# Shaping a minibinder for a phage small terminase subunit

The binder covers a helical surface of a phage small terminase subunit from Pseudomonadota. Arginines and a histidine lie at one end of this surface, methionines in the middle, and a stretch rich in small side chains beyond them. The 94-residue minibinder meets it with helices 1, 2 and 5.

Target sequence: MVYVQAKEAARQGGALSRHANGYEMMLLKIEEDSRRLKRVQSQEKKAEVKREVLPHYSPWVAGVLQTGMGAQDDVIMHVMVWRIDAGDYNGAIDIAEYALKHGLVMPSRYARQTACAVAEEIADSALKAYDAKQPVNLSILTRLMSLIEDHDMPDEVRAKLHKVMGYGLRDNEQPELALNQLNRAFQLHERVGVKKDIERLERELKKAENG

Starting binder: SVILSEEEEEADLTQALGSLLFLLSEGNYSKAREYVKNYKKNGDPNVSKIIEDALSLAEKGASEEEFDELIEKYKGYPAFKIFEPWFKELLKNQ

A model of the two together, with the target as the first chain:
């Protein structure tokens, strides 16, 4: 038992050495792509560049999510954020599930804790898309809310998630559930910008009840 | 003597194929060769043989049929299932 356990530990340490130059090349590519993104001022153009470069990392990410043992991996953490910016929320949450399970931290250039960063980036992206008349994907938001339920973050971040969820439910003809979400957003952060939406929805619900 | 378990070999092969495909998709064949050489220094012989064969097929611009033969040869390693679409895309773009 002890001999086998000692050999197992040595093999795991050897695994890091065996794969190191592949990971180092990916980190160099992350730096190169980051420099390219810095030279682009337009957020729409940044998203296009991210969609262009992201497929090159997908084999690595797939392997890590399938078989990884939780070592810190800045490649997949950068890919997670870039997937959000590119609109691939499911692909980002796939990484977030792994990252939160294993306690991975955001790369040093990102100041926020992992759960907060994922939650805020997706909420901001979804609200921006909603303001541009794109529909809200309720299944994505439900998946995200379940994932981050027990993680601490500023109330303002959670409020934005409840806001976009409420709008999605409203547009999906679920006004009572929408009102619950918008009220929660307001409770967490009064300035999140849902007060008039709540009042309108309450009037519509009272009108339907009386009709 | 010490050998990797089947689960350990699959994990190692998965990481190796992921690294290899990244380098090949970037057009970095010399770095792909360097990666394989580095892996072999302390790597599992079975994984080494598989990634050497995969690199060789990519370098010569092998057909999809030749790649399917490689998958059949190594069908005891499900890792090719994960990466099969990326390998086939790579071969198409040569």
């Amino acid at each position: 038992m002890v001999y086998v356990q000692a050999k197992e530990a040595a093999r795991q340490g050897g695994a890091l050495s065996r794969h190191a130059n592949g990971y180092e090349m990916m980190l160099l590519k992350i730096e190169e792509d980051s420099r390219r993104l810095k030279r682009v001022q337009s957020q729409e153009k940044k998203a296009e560049v991210k969609r262009e470069v992201l497929p090159h990392y997908s084999p690595w990410v797939a392997g890590v999510l399938q078989t990884g043992m939780g070592a810190q991996d800045d490649v997949i953490m950068h890919v997670m954020v870039w997937r959000i910016d590119a609109g691939d929320y499911n692909g980002a949450i796939d990484i977030a599930e792994y990252a939160l399970k294993h306690g991975l931290v955001m790369p040093s250039r990102y100041a926020r804790q992992t759960a907060c960063a994922v939650a805020e980036e997706i909420a901001d992206s979804a609200l921006k898309a909603y303001d541009a008349k794109q529909p809200v994907n309720l299944s994505i938001l439900t998946r995200l809310m379940s994932l981050i339920e027990d993680h601490d973050m500023p109330d303002e971040v959670r409020a934005k998630l409840h806001k976009v969820m409420g709008y999605g439910l409203r547009d999906n003809e679920q006004p009572e559930l929408a009102l619950n979400q918008l009220n929660r957003a307001f409770q967490l952060h009064e300035r999140v910008g849902v007060k008039k939406d709540i009042e309108r929805l309450e009037r519509e619900l009272k009108k339907a009840e009386n009709g | 003597s010490v050998i990797l378990s089947e689960e350990e070999e699959e994990a190692d092969l998965t990481q190796a194929l992921g690294s290899l495909l990244f380098l090949l998709s970037e057009g970095n064949y010399s770095k792909a060769r360097e990666y394989v050489k580095n892996y072999k220094k302390n790597g599992d012989p079975n994984v080494s043989k598989i990634i050497e064969d995969a690199l060789s097929l990519a370098e010569k611009g092998a057909s999809e049929e030749e790649f399917d033969e490689l998958i059949e040869k190594y069908k005891g390693y499900p890792a090719f299932k994960i990466f099969e679409p990326w390998f086939k895309e790579l071969l198409k773009n040569q």

Every structure and every change in binding described here is computed, not measured. Each design applies its swaps to the best design so far and is compared with it.

## Design 1: Y39H

The binder receives Y39H, and the predicted outcome is a large decline in binding. Y39, on helix 2, rests against target R18 and H19. With histidine there, no reliable complex emerges. The smaller, more polar ring may cover these side chains less well.

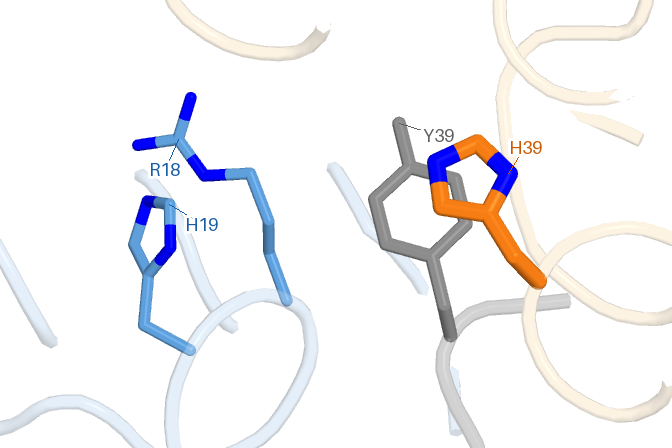
Y39H beside target R18 and H19, with the old side chain gray, the new one orange and target residues blue. Here and below, any dashes link polar atoms that lie close in one sampled model; only those that persist from model to model count as bonds in the text.

## Design 2: Y35R

If you make Y35R, predicted binding drops sharply. Y35, on helix 2, hydrogen-bonds to target H19 and lies against H19, N21 and G22. The arginine variant has no dependable placement. Glycine leaves room for a flat ring, which a flexible, charged chain probably replaces poorly.

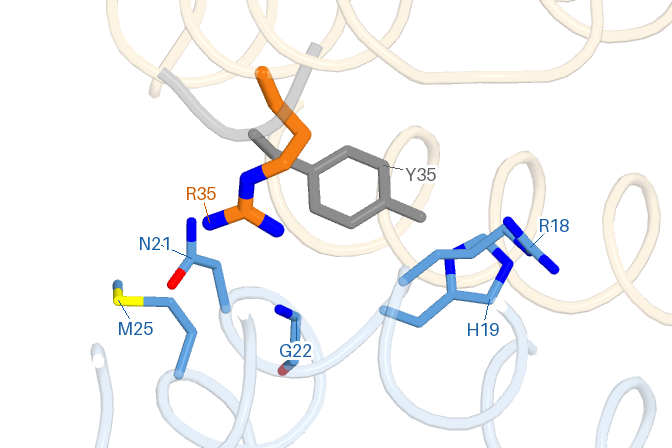
Y35R with target H19, N21 and G22.

## Design 3: T14E+F22Y

T14E+F22Y is a probable major impairment. On helix 1, T14 touches target G63 and T67, while F22 nestles among M25, M26, K29, H56 and Y57. The variant's position on the target is uncertain. Burying either a new charge or a new hydroxyl could be costly, and the pair cannot tell us which matters.

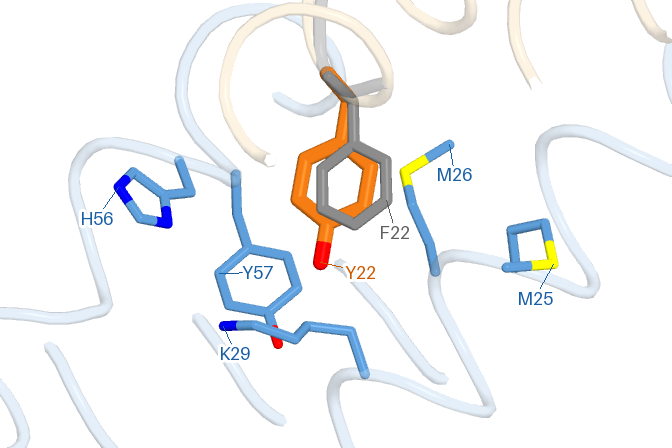
F22Y, laid onto the earlier design's pose, with target M25, M26, K29, H56 and Y57.

## Design 4: W86Y

With W86Y, the predicted outcome is an improvement. On helix 5, tyrosine meets the same target residues as tryptophan: S58, P59 and A62. Aromatic rings stack well on proline, and the smaller ring may fit more comfortably, though the unchanged contacts do not explain the gain. W86Y is carried forward.

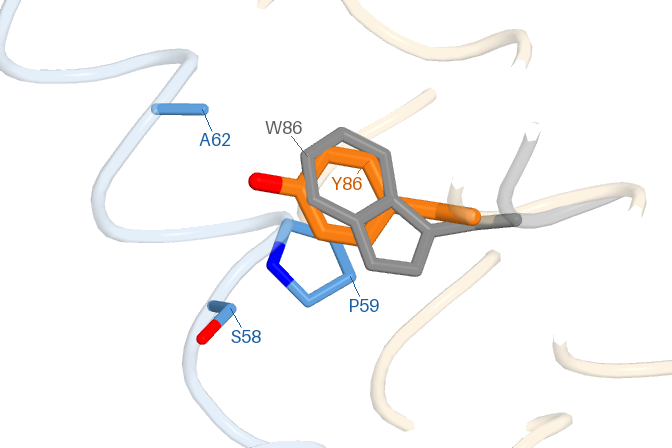
W86Y with target S58, P59 and A62.

## Design 5: D12Y+F22L

Make D12Y+F22L, and expected binding falls steeply. On helix 1, tyrosine still touches target H19 but gives up D12's hydrogen bond to it and salt bridge to R18. Leucine keeps F22's contacts with target M26, K29 and H56 but misses Y57.

The binder also shifts: its E8 reaches target A6, Y35 leaves target H19, and K31 leaves target M25. Either swap could have unseated it.

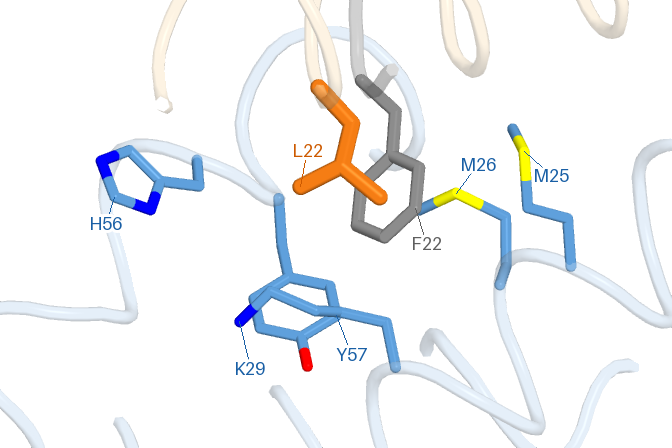
F22L with target M26, K29, H56 and Y57.

## Design 6: A11K

A11K is a probable wash. A11, on helix 1, only grazes target T67, and the longer lysine reaches target M69. A flexible chain at the rim likely gains little from such a touch, so alanine stays.

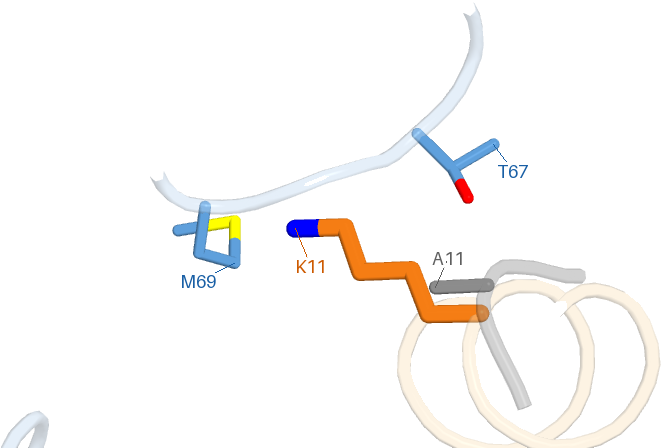
A11K with target T67 and M69.

## Design 7: E26I

The swap E26I brings a predicted improvement. E26, on helix 1, forms a salt bridge with target K29 and a hydrogen bond with H56. Isoleucine simply leans on H56, and the binder's neighboring S25 now hydrogen-bonds to that histidine.

Exposed salt bridges often contribute little, because water competes for both charges. Removing the glutamate may let S25 engage H56 more favorably. E26I joins W86Y in the best design so far.

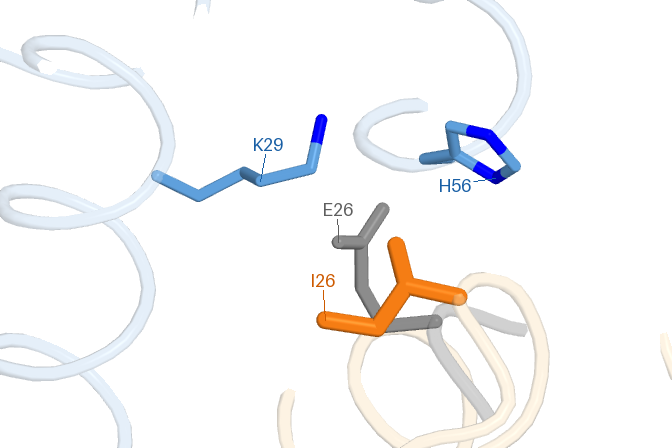
E26I with target K29 and H56.

## Design 8: S25I

If you make S25I, modelled binding goes far down. Isoleucine cannot supply the hydrogen bond from this helix 1 position to target H56, and no trustworthy arrangement is found. The missing hydroxyl, the added bulk or both may be responsible.

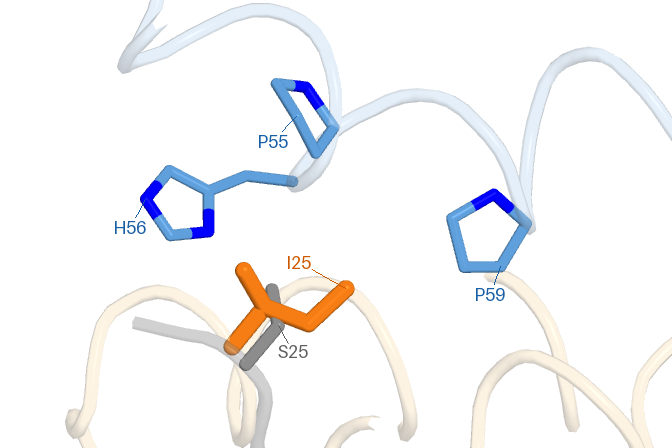
S25I, laid onto the earlier design's pose, with target P55, H56 and P59.

## Design 9: L23A+E34Q

L23A+E34Q is a probable impairment. L23 on helix 1 and E34 on helix 2 both contact target M25. Alanine still touches it, while glutamine trades that contact for a backbone hydrogen bond with target N21. Thinner cover over the greasy methionine is a plausible cause, though the swaps are not separated here.

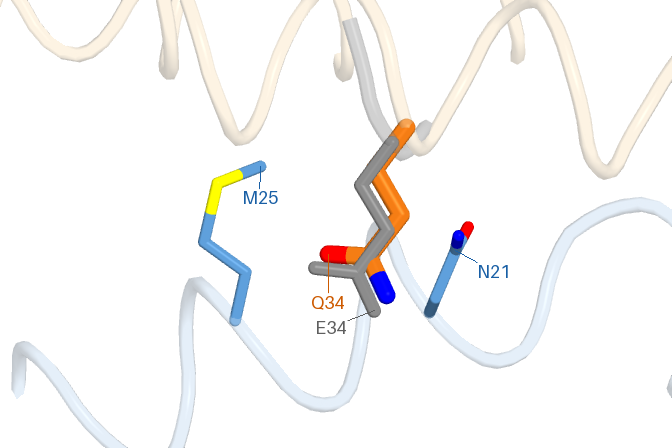
E34Q with target N21 and M25.

## Design 10: S19I+I82F

For S19I+I82F, the predicted outcome is an improvement. S19, on helix 1, scarcely reaches target G22, M26 and W60, whereas isoleucine sits against H19, G22 and W60. On helix 5, phenylalanine keeps I82's partners, target A62 and Q66. Elsewhere, binder E8 settles against target R11, and E34 hydrogen-bonds to target N21.

Filling space beside a tryptophan with a nonpolar chain is an appealing explanation, but the credit belongs to the pair. Both swaps are kept.

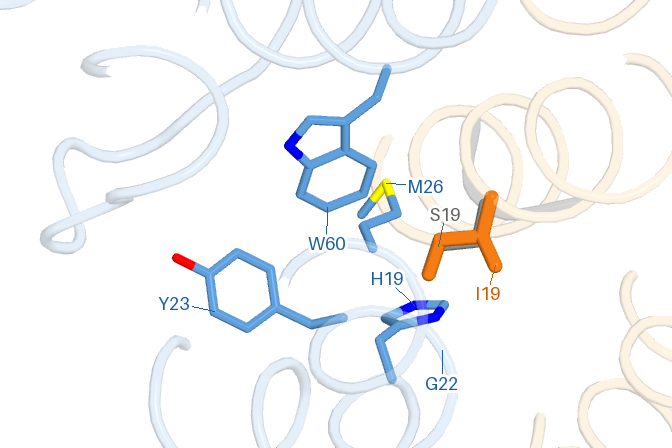
S19I with target H19, G22, M26 and W60.

## Design 11: V2A+F22Y

With V2A+F22Y, expected binding goes down. V2, in a loop near the binder's N-terminus, merely brushes target R18, and alanine makes no lasting contact. Tyrosine retains F22's partners, target M26, K29, H56 and Y57, so the contacts say little about the loss. Design 3 also carried F22Y, which suggests an unwelcome hydroxyl without isolating it.

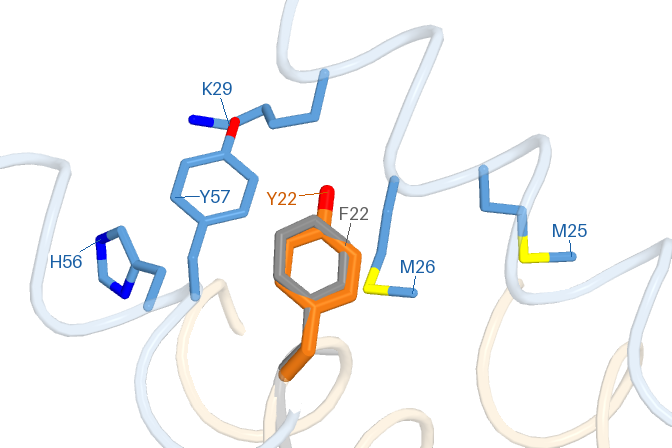
F22Y with target M26, K29, H56 and Y57.

## Design 12: Y86L

Y86L is a probable severe impairment. Leucine fails to hold the helix 5 contacts with target S58, P59 and A62. Farther away, binder E8 loses its salt bridge to target R11, S25 its packing on H56, and E34 its hydrogen bond to N21. Both tryptophan and tyrosine engage this patch, so a broad ring seems to help seat the whole binder.

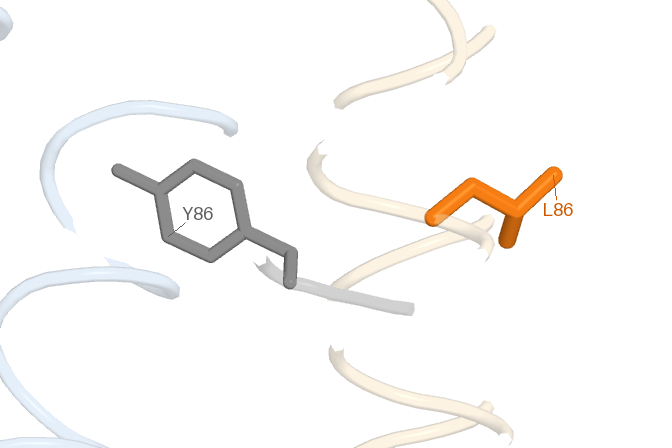
Y86L, with the old binder laid onto the new pose and no target residue near enough to draw.

## Design 13: E34Q+F82W

The binder takes E34Q+F82W, with no appreciable change in predicted binding. Glutamine, on helix 2, stays against target M25 but drops the hydrogen bond to N21. Tryptophan, on helix 5, adds target G63 to A62 and Q66. Unless the effects cancel, both swaps are tolerated, which points toward L23A as the trouble in design 9. Neither is kept.

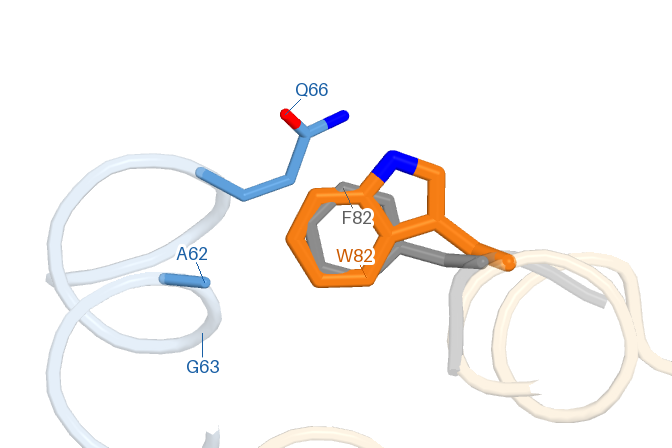
F82W with target A62, G63 and Q66.

## Design 14: E34D

If you make E34D, modelled binding stays put. The shorter acid on helix 2 hardly reaches target N21 and M25, and binder E8 loses its packing and salt bridge with target R11. These interactions therefore appear dispensable. E34 remains.

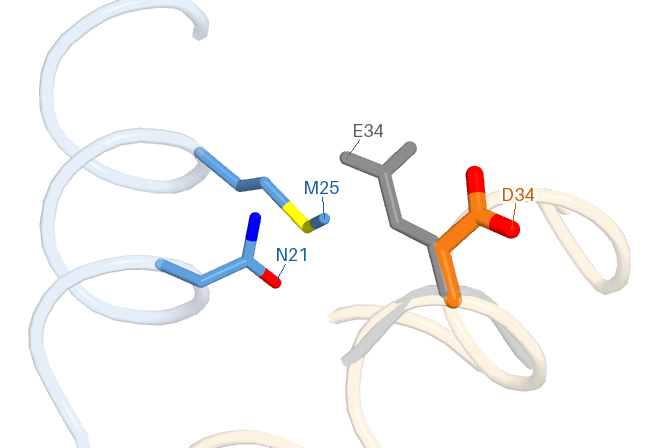
E34D with target N21 and M25.

## Design 15: I26Q+F82L

I26Q+F82L is a probable wash. Glutamine, on helix 1, touches target K29 as well as H56, while binder S25 no longer packs against H56. Leucine, on helix 5, keeps target A62 and Q66.

Although the effects could offset, position 82 seems not to need a ring, and the gain in design 7 may owe more to removing glutamate than to adding grease. Neither swap is adopted.

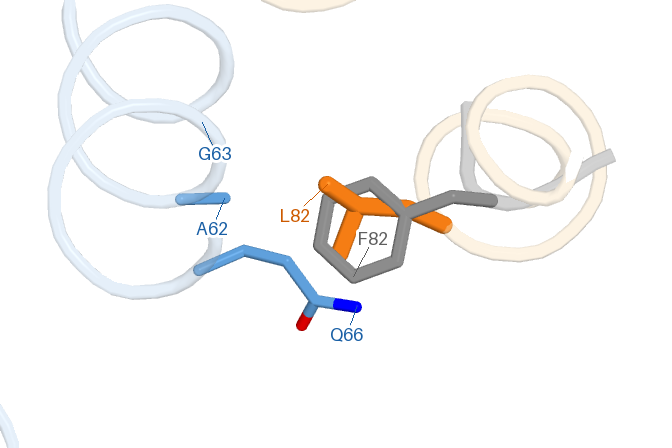
F82L with target A62, G63 and Q66.

## Design 16: E8W

After E8W, predicted binding is essentially unchanged. This helix 1 position gives up its salt bridge with target R11 and lays a ring against R18. Binder D12 and N42 gain backbone hydrogen bonds with target H19 and R18, respectively, but D12's packing on H19 disappears, as do the E34 and N38 contacts with target N21. The exchange appears even, and glutamate stays.

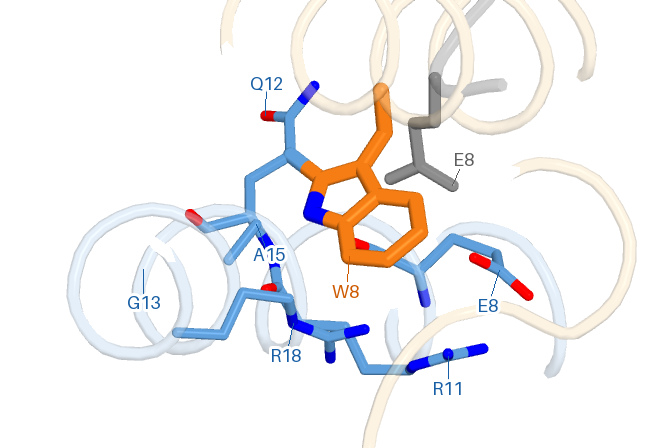
Binder swap E8W with target R11, A15 and R18.

## Design 17: L23I+N42L

Make L23I+N42L, and expected binding drops heavily. On helix 1, isoleucine still contacts target M25. On helix 2, leucine presses against target R18, which asparagine only skimmed. Binder E34 lets go of target N21 and M25, but design 14 suggests that alone costs little.

Isoleucine's branching near the backbone might disturb the fit, or leucine might crowd the arginine. The contacts do not settle it.

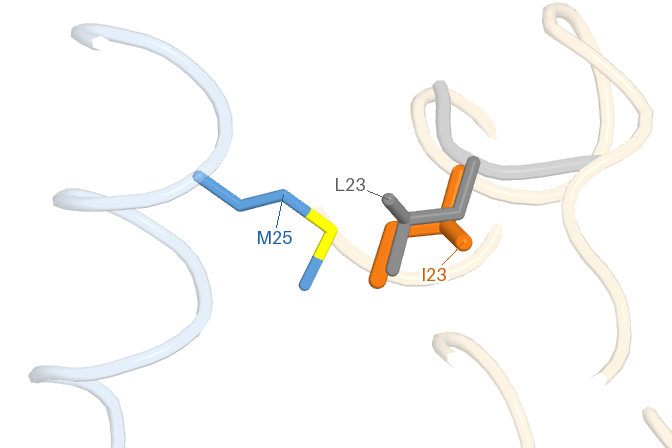
L23I with target M25.

## Design 18: V2E

V2E is a probable wash. Glutamate in the N-terminal loop forms a salt bridge with target R18, which valine hardly touched, while binder E8 stops packing against target R11. A charge pair on a presumably mobile, exposed loop may be worth little. Valine stays.

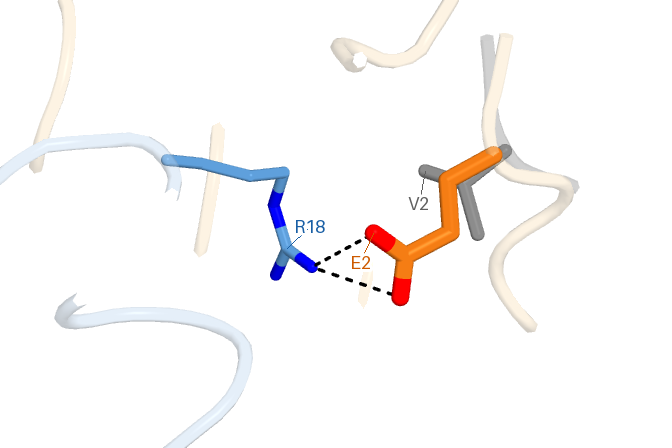
V2E with target R18.

## The best design

Design 10 is the best overall, carrying S19I+E26I+I82F+W86Y. It is predicted to bind far better than the starting binder, with a confidently modelled interface.

Its sequence: SVILSEEEEEADLTQALGILLFLLSIGNYSKAREYVKNYKKNGDPNVSKIIEDALSLAEKGASEEEFDELIEKYKGYPAFKFFEPYFKELLKNQ

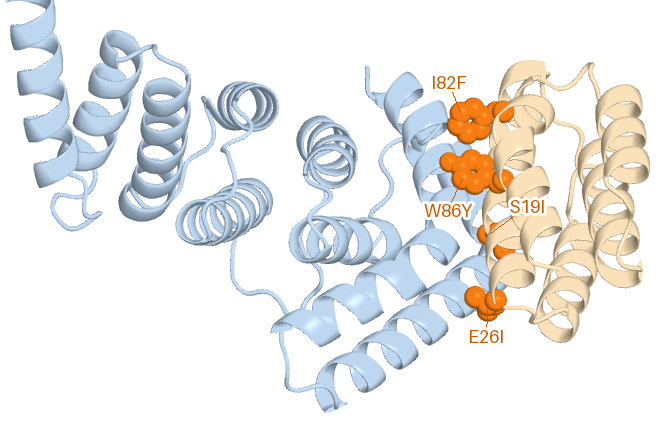
The final complex, with the target pale blue, the binder pale orange and side chains that differ from the start as orange spheres.

## What this target wants

The predictions favor aromatic rings at key binder positions: Y39 against target R18 and H19, Y35 over G22 with a hydrogen bond to H19, and position 86 on S58, P59 and A62, where tyrosine does better than tryptophan. Beside target H56, they favor a small hydrogen-bonding serine at 25 and an uncharged residue at 26.

Evidence from paired swaps is less certain. It supports isoleucine at 19 against target W60, phenylalanine at 22 among M26, K29, H56 and Y57, leucine at 23 on M25, and aspartate at 12 facing R18 and H19. Position 82 appears to accept various large nonpolar side chains.

The swaps to avoid on these predictions are Y39H, Y35R, S25I and Y86L, with caution around T14E and N42L, each seen only in a pair. Binder positions 2, 8, 11 and 34 look permissive, and extra contacts or salt bridges at the rim bring no clear predicted gain. The models favor keeping the rings seated and the central side chains closely fitted.